# Side-chain swaps in a helical minibinder against PD-L1

A strand tyrosine, surrounded by hydrophobic and charged side chains, marked the site on programmed cell death 1 ligand 1 (PD-L1, isoform X6, from Boreoeutheria) faced by a 71-residue minibinder. All structures, and all judgments of stronger, weaker or unchanged binding, were computed rather than measured.

Target sequence: MRIFSVFAFMAHCYLLKAFTITVSKELYVVEYGSNVTMECKFPVEKQLNLLALIVYWEMEDKKIIQFVDGKEDLQVQHSSYSQRAQLLKDQLFLGKAALQITDVKLQDAGVYCCLIGYGGADYKRITLKVHAQHSRKLLALEDFPRRGS

Starting binder: SPKETARRTQIAIASYLQGRDMLLAELQQAREAGEPPGEVEELKQEIEETIAEMRPLLWDTLAAIGLAARQ

Backbone model:
């Protein structure tokens, strides 16, 4: 009723504004057991209004970060990220939605999506690759022949 | 398409934020009108419960948009 009417009203009346988030890196390569911080950047001109900010991070079907109303909503965080994943809230004031994952596991490798709403909305994808030290060494050696030519 | 995904995301987020703000404005209007404190507290709790019900709908919608974007 009230909720349905609000959703229907918003769908008919809203003009989408240009809102673009950016990433400094689309690919992160890290060692198993290390820490990683992946970030998406959004425009903040003067003062951040936390009550207007929504940040959502997911990896495949796993919900990781759900930030709304100035708080993280941890009820639906996927259990594999419990106590290992956080949104760095001090970075929000710099226009950075930064997901930190500690003690990185092999199953953390994959494509992450950050969704940000702040006046407008946008999303970006970031790939995380996780290597053992031996595998990382092999990948580095493959790069040298292509560069040395 | 990335533009359609961004559009659906914007609509979902705007729907949540504007619905929340309309409910909070209703509460503020009751306070400014000097309605009895007991009635204001009941309204506040009703509004807070409504917003709490809206959050899972937001997350489910964003997850559905993300799933569609991966296919």
């Amino acid at each position: 009723m009230r909720i349905f009417s609000v959703f229907a009203f918003m769908a008919h009346c809203y003009l989408l504004k240009a809102f673009t988030i950016t990433v400094s890196k689309e690919l992160y390569v890290v060692e198993y057991g290390s820490n990683v911080t992946m970030e998406c950047k959004f425009p903040v001109e003067k003062q951040l209004n936390l009550l207007a900010l929504i940040v959502y991070w997911e990896m495949e079907d796993k919900k990781i970060i759900q930030f709304v109303d100035g708080k993280e909503d941890l009820q639906v965080q996927h259990s594999s990220y419990s106590q290992r994943a956080q949104l760095l809230k001090d970075q929000l004031f710099l226009g950075k939605a930064a997901l930190q994952i500690t003690d990185v596991k092999l199953q953390d490798a994959g494509v992450y999506c950050c969704l940000i709403g702040y006046g407008g909305a946008d999303y970006k994808r970031i790939t995380l690759k996780v290597h053992a030290q031996h595998s990382r060494k092999l990948l580095a050696l493959e790069d040298f022949p292509r560069r040395g030519s | 398409s990335p533009k359609e995904t961004a559009r659906r995301t914007q609509i979902a987020i705007a729907s949540y934020l504007q619905g929340r703000d309309m409910l909070l404005a209703e509460l503020q209007q009751a306070r400014e009108a000097g309605e009895p404190p007991g009635e204001v507290e009941e309204l506040k709790q009703e509004i807070e419960e409504t917003i709490a019900e809206m959050r899972p709908l937001l997350w489910d919608t964003l997850a559905a948009i993300g799933l569609a974007a991966r296919q």

That tyrosine, target Tyr56, initially lay against Trp59 and Leu62 of the binder's second helix, while the first helix reached target Ile54, Leu115 and Tyr123. Each candidate was compared with its parent, the best design at that point.

## Leu67→Lys

Were the binder to take on Leu67→Lys, the prediction ran, binding would improve. Leucine in helix 2 had made no stable contact, whereas lysine grazed target Asp61. A positive charge near this acidic loop plausibly helped, and the candidate became the parent.

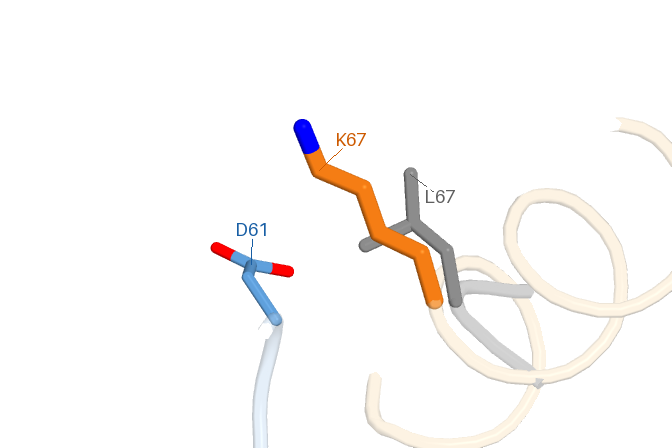
Leu67→Lys beside target Asp61, with the old side chain gray, the new one orange and the target residue blue. In every panel, a dashed line is a polar contact in that particular model; the discussion ignores those that don't recur across predictions.

## Pro2→Leu

With Pro2→Leu, recognition of the target was predicted to deteriorate. Proline, early in helix 1, had only brushed target Tyr123, and leucine rested against it. The fuller contact did not explain the loss, and the parent was retained.

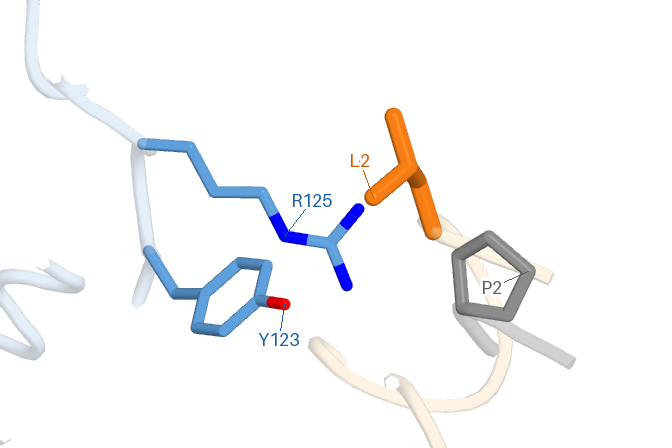
Pro2→Leu with target Tyr123 and Arg125.

## Trp59→Phe

For Trp59→Phe, computed binding stayed about level with the parent's. The smaller ring in helix 2 gave up target Phe67 but still covered Ile54, Tyr56, Gln66 and Val68, which apparently sufficed. The swap was not adopted here.

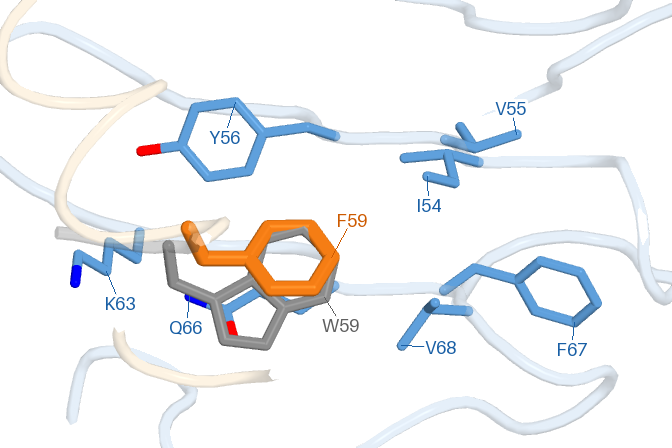
Trp59→Phe among target Ile54, Tyr56, Gln66, Phe67 and Val68.

## Pro2→Ile + Arg20→His

Once Pro2→Ile + Arg20→His was introduced, the candidate became a far weaker predicted binder and could not be placed reliably. In helix 1, Pro2 had skimmed target Tyr123, while Arg20 had hydrogen-bonded to the backbone of target Leu51 and formed a salt bridge with Asp69. Histidine, shorter and mostly neutral, probably could not replace those bonds, although neither swap was isolated. Both were discarded.

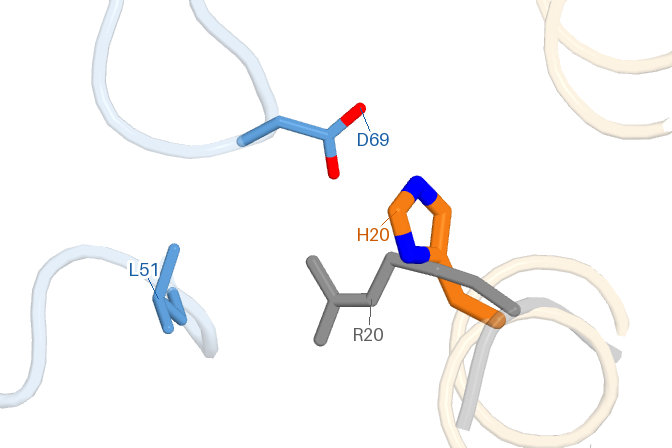
Arg20→His with target Leu51 and Asp69, the candidate overlaid on the parent's pose.

## Trp59→Val + Lys67→Thr

Following Trp59→Val + Lys67→Thr, modelled binding was greatly reduced, with no dependable bound arrangement. Valine was probably too small to span the target surface from Ile54 and Tyr56 to Val68 as tryptophan had, and threonine removed the charge near target Asp61. The two effects could not be separated, and the parent stood.

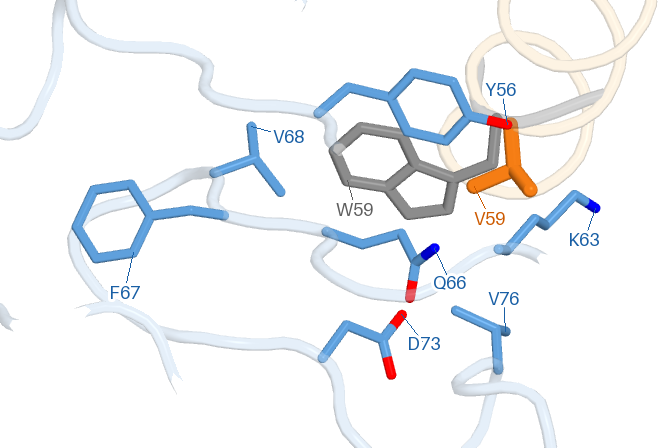
Trp59→Val overlaid on the parent's pose, near target Tyr56, Gln66, Phe67, Val68 and Asp73.

## Leu62→Lys + Arg70→Asp

As a result of Leu62→Lys + Arg70→Asp, predicted affinity fell sharply and the binder's placement became uncertain. Leu62 in helix 2 had lain against target Tyr56 and Leu115, an unfavorable setting for a charge. Arg70, in the binder's terminal loop, had formed salt bridges with target Glu58 and Asp61 and a hydrogen bond to the Glu60 backbone, so aspartate may have been repelled. Either swap could have caused the loss, and neither was kept.

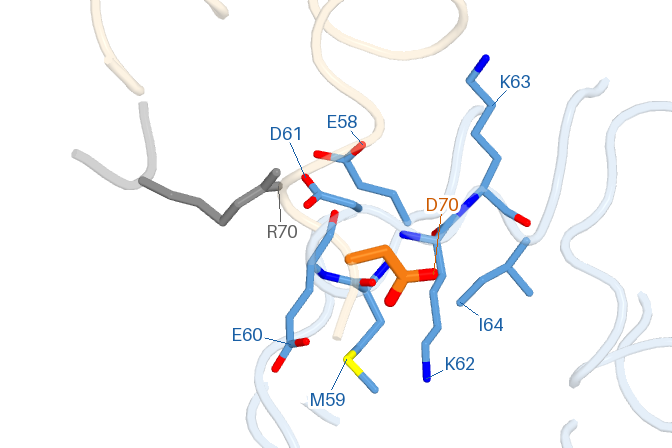
Arg70→Asp overlaid on the parent's pose, near target Glu58, Glu60 and Asp61.

## Gly66→Leu

Taking on Gly66→Leu gave the binder a large predicted improvement. Glycine in helix 2 had scarcely reached target Glu58, whereas leucine nestled among Tyr56, Glu58, Cys113, Leu115 and Tyr123. It likely filled a vacant, mostly hydrophobic hollow and may also have steadied the helix. Binder Ile13 lost contact with target Gly117, and binder Leu62 with target Tyr56, but the candidate became the parent.

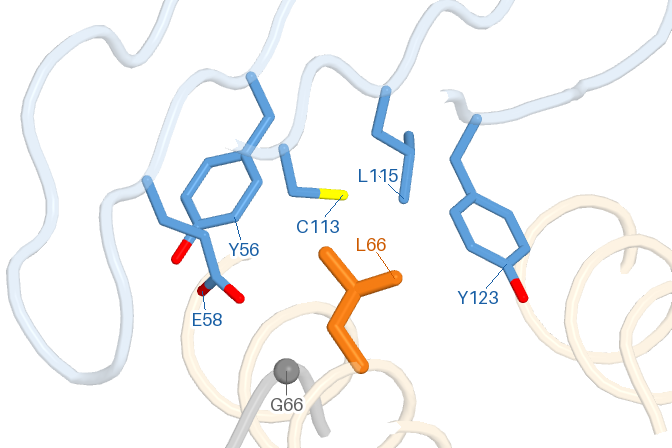
Gly66→Leu among target Tyr56, Glu58, Cys113, Leu115 and Tyr123.

## Thr9→Ala + Trp59→Phe

With Thr9→Ala + Trp59→Phe, recognition was predicted to improve. Alanine in helix 1 preserved threonine's contact with target Leu115. Phenylalanine retained target Ile54, Tyr56, Gln66 and Val68, losing Phe67 and a hydrogen bond to Asp73. Binder Leu62 regained target Tyr56, while binder Gln10 and Leu17 parted from target Ala121 and Ile54, respectively.

Alanine's preference for helices may have contributed, but Trp59→Phe had been tested alone only in a different parent, so the credit remained uncertain. Both swaps were carried forward.

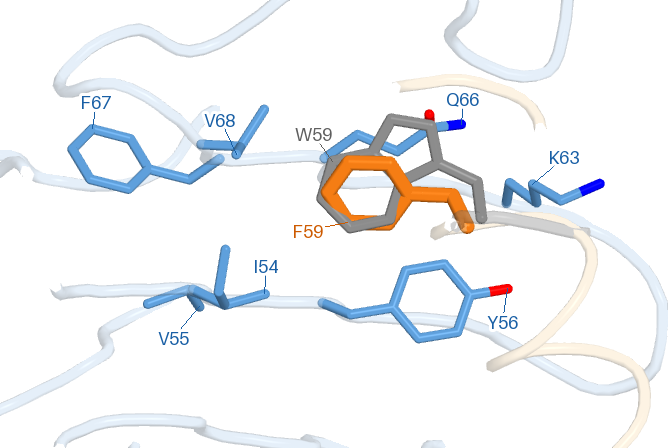
Trp59→Phe with target Ile54, Tyr56, Gln66, Phe67 and Val68.

## Glu26→Tyr

For Glu26→Tyr, computed binding was essentially unchanged. Neither side chain at this helix 1 position engaged the target steadily, which probably explained the tolerance. The parent was kept.

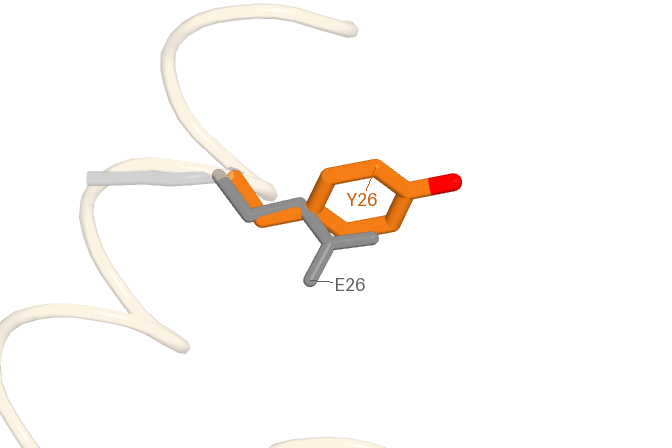
Glu26→Tyr, with no target residue near enough to be drawn.

## Ala9→Leu

Once Ala9→Leu was introduced, the binder was predicted to be neither tighter nor weaker. Leucine kept target Leu115 and added Tyr123. Binder Lys67 gained a salt bridge with target Asp61, but binder Leu62 lost target Tyr56. These changes may have offset each other, and alanine stayed.

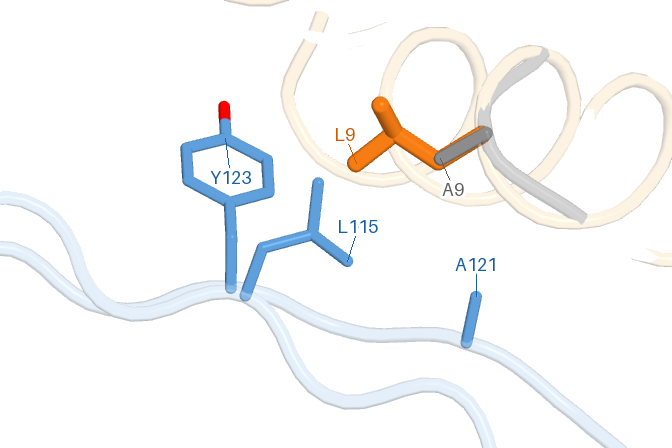
Ala9→Leu near target Leu115, Ala121 and Tyr123, the parent overlaid on the new pose.

## Ile13→Phe

Following Ile13→Phe, modelled binding was about the same. Isoleucine in helix 1 had met target Ile54, and the ring also reached Leu115, Ile116, Gly117 and Ala121. Binder Leu17 and Leu58 closed on target Ile54 as well. The contacts did not explain why this broader coverage brought no gain, and the swap was set aside.

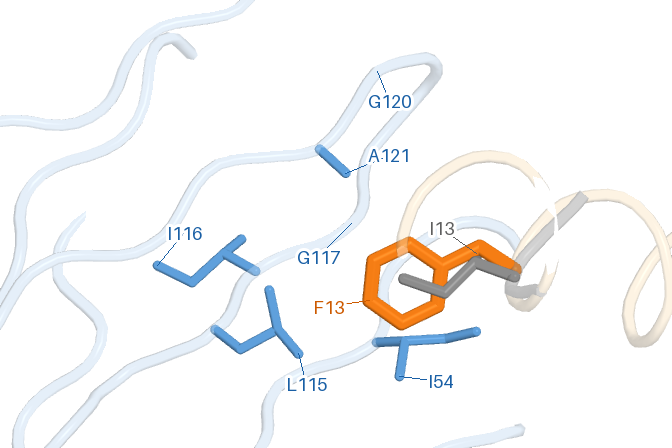
Ile13→Phe among target Ile54, Leu115, Ile116, Gly117 and Ala121.

## Ile13→Met

After Ile13→Met, predicted affinity held. The flexible methionine extended beyond target Ile54 to Leu115, Ile116 and Gly117, and binder Leu17 joined it against Ile54. The extra reach again seemed dispensable, and isoleucine remained.

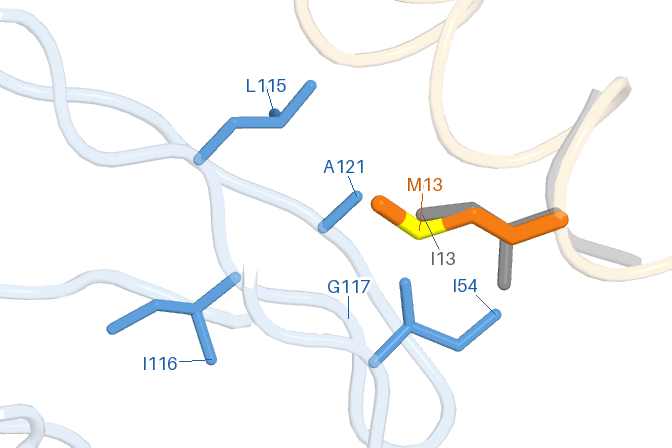
Ile13→Met with target Ile54, Leu115, Ile116 and Gly117.

## Ile13→Leu

Were the binder to take on Ile13→Leu, the calculation indicated, binding would hardly change. Leucine met target Ile54 as isoleucine had, and binder Leu17 gained the same contact. Hydrophobic cover of Ile54, shared by every residue tried here, appeared sufficient. The parent stood.

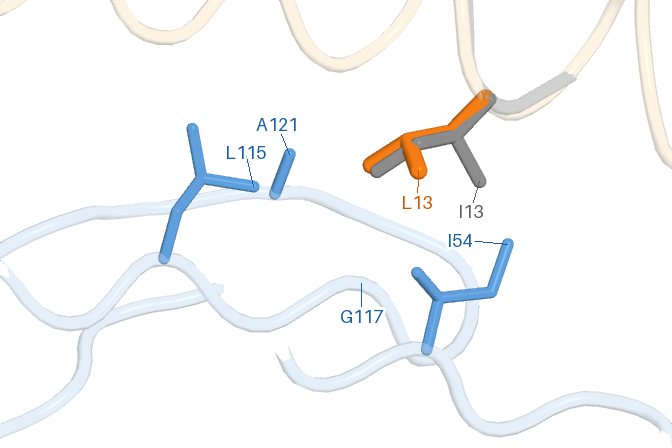
Ile13→Leu with target Ile54, Leu115, Gly117 and Ala121.

## Pro2→Glu

With Pro2→Glu, recognition was expected to continue about as before. Glutamate, like proline, made only glancing contact with target Tyr123, and its charge found no partner on the target. The swap was not kept.

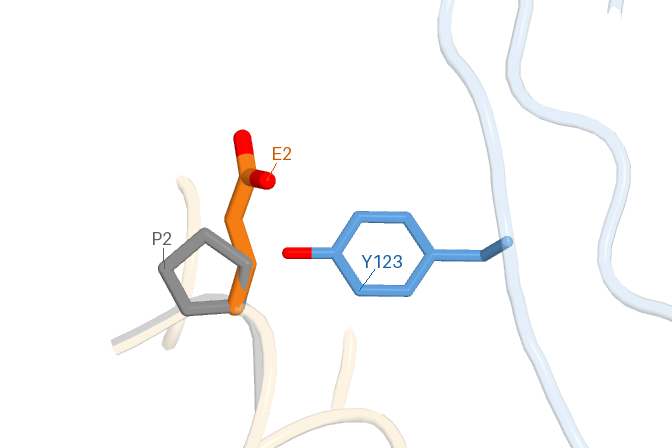
Pro2→Glu beside target Tyr123.

## Pro2→Val + Ile13→Met

For Pro2→Val + Ile13→Met, computed binding roughly matched the parent's. Valine sat more fully on target Tyr123 than proline had, and methionine again spread from target Ile54 to Leu115, Ile116 and Gly117. Binder Gln10 gained target Ala121 and a hydrogen bond to the Gly119 backbone, while binder Leu17 reached target Ile54. These additions brought no evident benefit, and neither swap was retained.

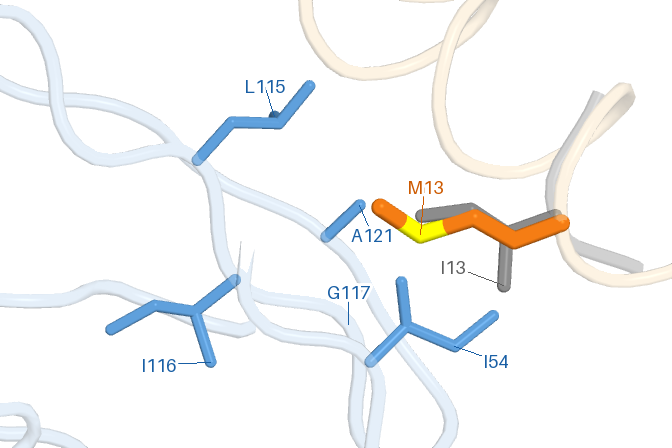
Ile13→Met near target Ile54, Leu115, Ile116, Gly117 and Ala121.

## Leu58→Trp + Ala63→Phe

Once Leu58→Trp + Ala63→Phe was introduced, the candidate became a much weaker predicted binder. In helix 2, Leu58 had lightly touched target Ile54, and Ala63 had bordered target Tyr56, Glu58 and Lys63. Tryptophan now pressed on Ile54, and phenylalanine on Asp61 and Lys63.

The binder shifted: its Gln10 gained target Ala121, but its Ala9 lost Leu115 and its Phe59 lost Ile54. The added bulk probably disturbed the fit, though neither swap could be singled out. Both were rejected.

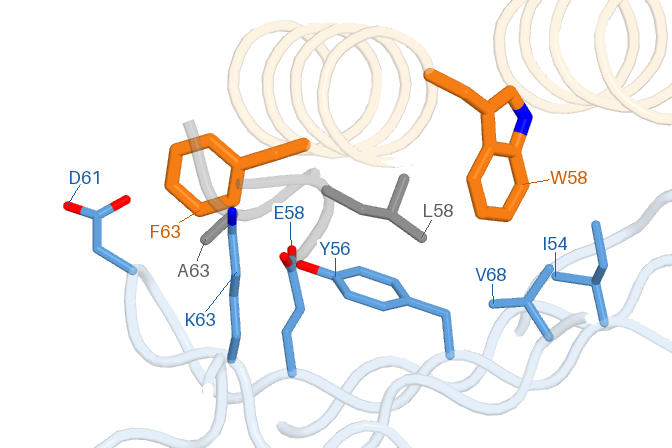
Leu58→Trp + Ala63→Phe with target Ile54, Tyr56, Glu58, Asp61 and Lys63.

## Leu62→Ile

Following Leu62→Ile, modelled binding was effectively unaltered. Both isomers lay against target Tyr56 and Leu115, suggesting that this hydrophobic surface accepted either branching pattern. Leucine was retained.

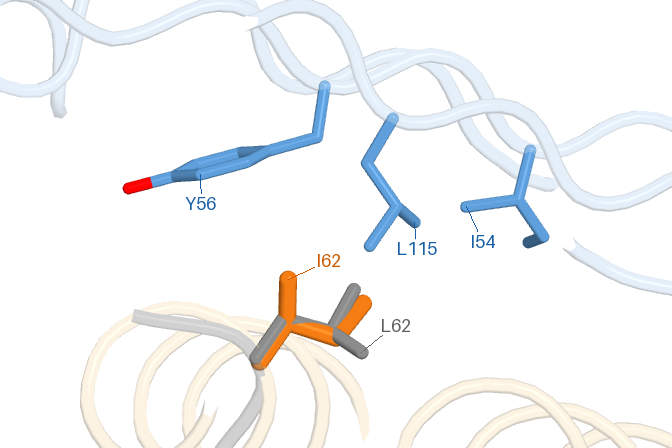
Leu62→Ile with target Ile54, Tyr56 and Leu115.

## Lys67→Arg

With Lys67→Arg, predicted affinity held. Arginine formed a salt bridge with target Asp61, which lysine had only grazed. A nearby positive charge may already have supplied the available benefit, and lysine stayed.

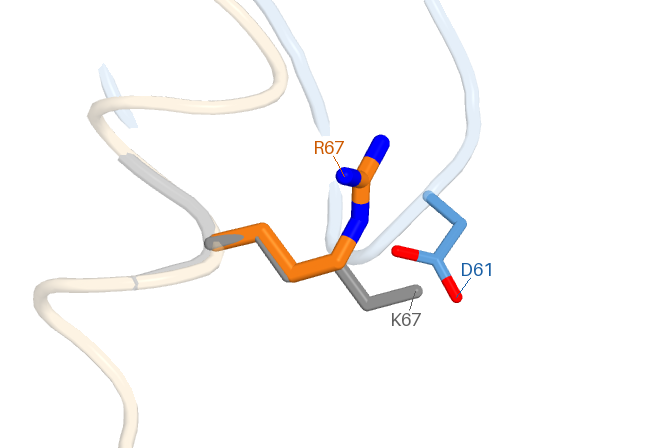
Lys67→Arg beside target Asp61.

## Thr9→Ala + Trp59→Phe + Gly66→Leu + Leu67→Lys

The best design in the series carried these four swaps. It was predicted to bind far better than the starting binder, with a confidently modelled interface.

Final binder: SPKETARRAQIAIASYLQGRDMLLAELQQAREAGEPPGEVEELKQEIEETIAEMRPLLFDTLAAILKAARQ

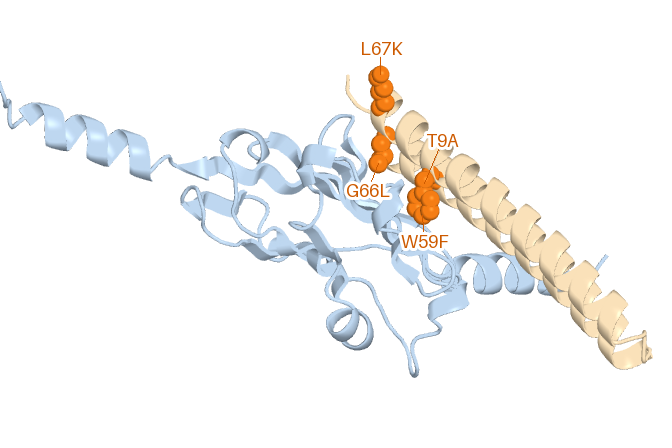
The final complex, with the target pale blue, the binder pale orange and side chains that differ from the start as orange spheres.

## What the predictions favored

The predictions favored a hydrophobic face on helix 2, built around target Tyr56. Binder Leu66, the only swap to give a large gain, occupied the space bounded by target Tyr56, Cys113, Leu115 and Tyr123. Binder position 59 suited an aromatic ring, and position 62 leucine or isoleucine. On helix 1, alanine or leucine served at position 9 against target Leu115, and varied hydrophobic residues served at position 13 against target Ile54, with no reward for extra size.

Complementary charges surrounded this core. Binder position 67 favored lysine or arginine near target Asp61. Binder Tyr16, Arg20 and Arg55 converged on target Asp69, and binder Asp60 paired with target Lys63, although none of these was tested alone.

The predictions disfavored leucine at binder position 2 and large aromatics at 58 and 63 together. On the less certain evidence of paired swaps, they also argued against shrinking position 59 to valine, charging position 62, replacing Arg20 with histidine, or placing an acid at position 70 beside the target's acidic patch.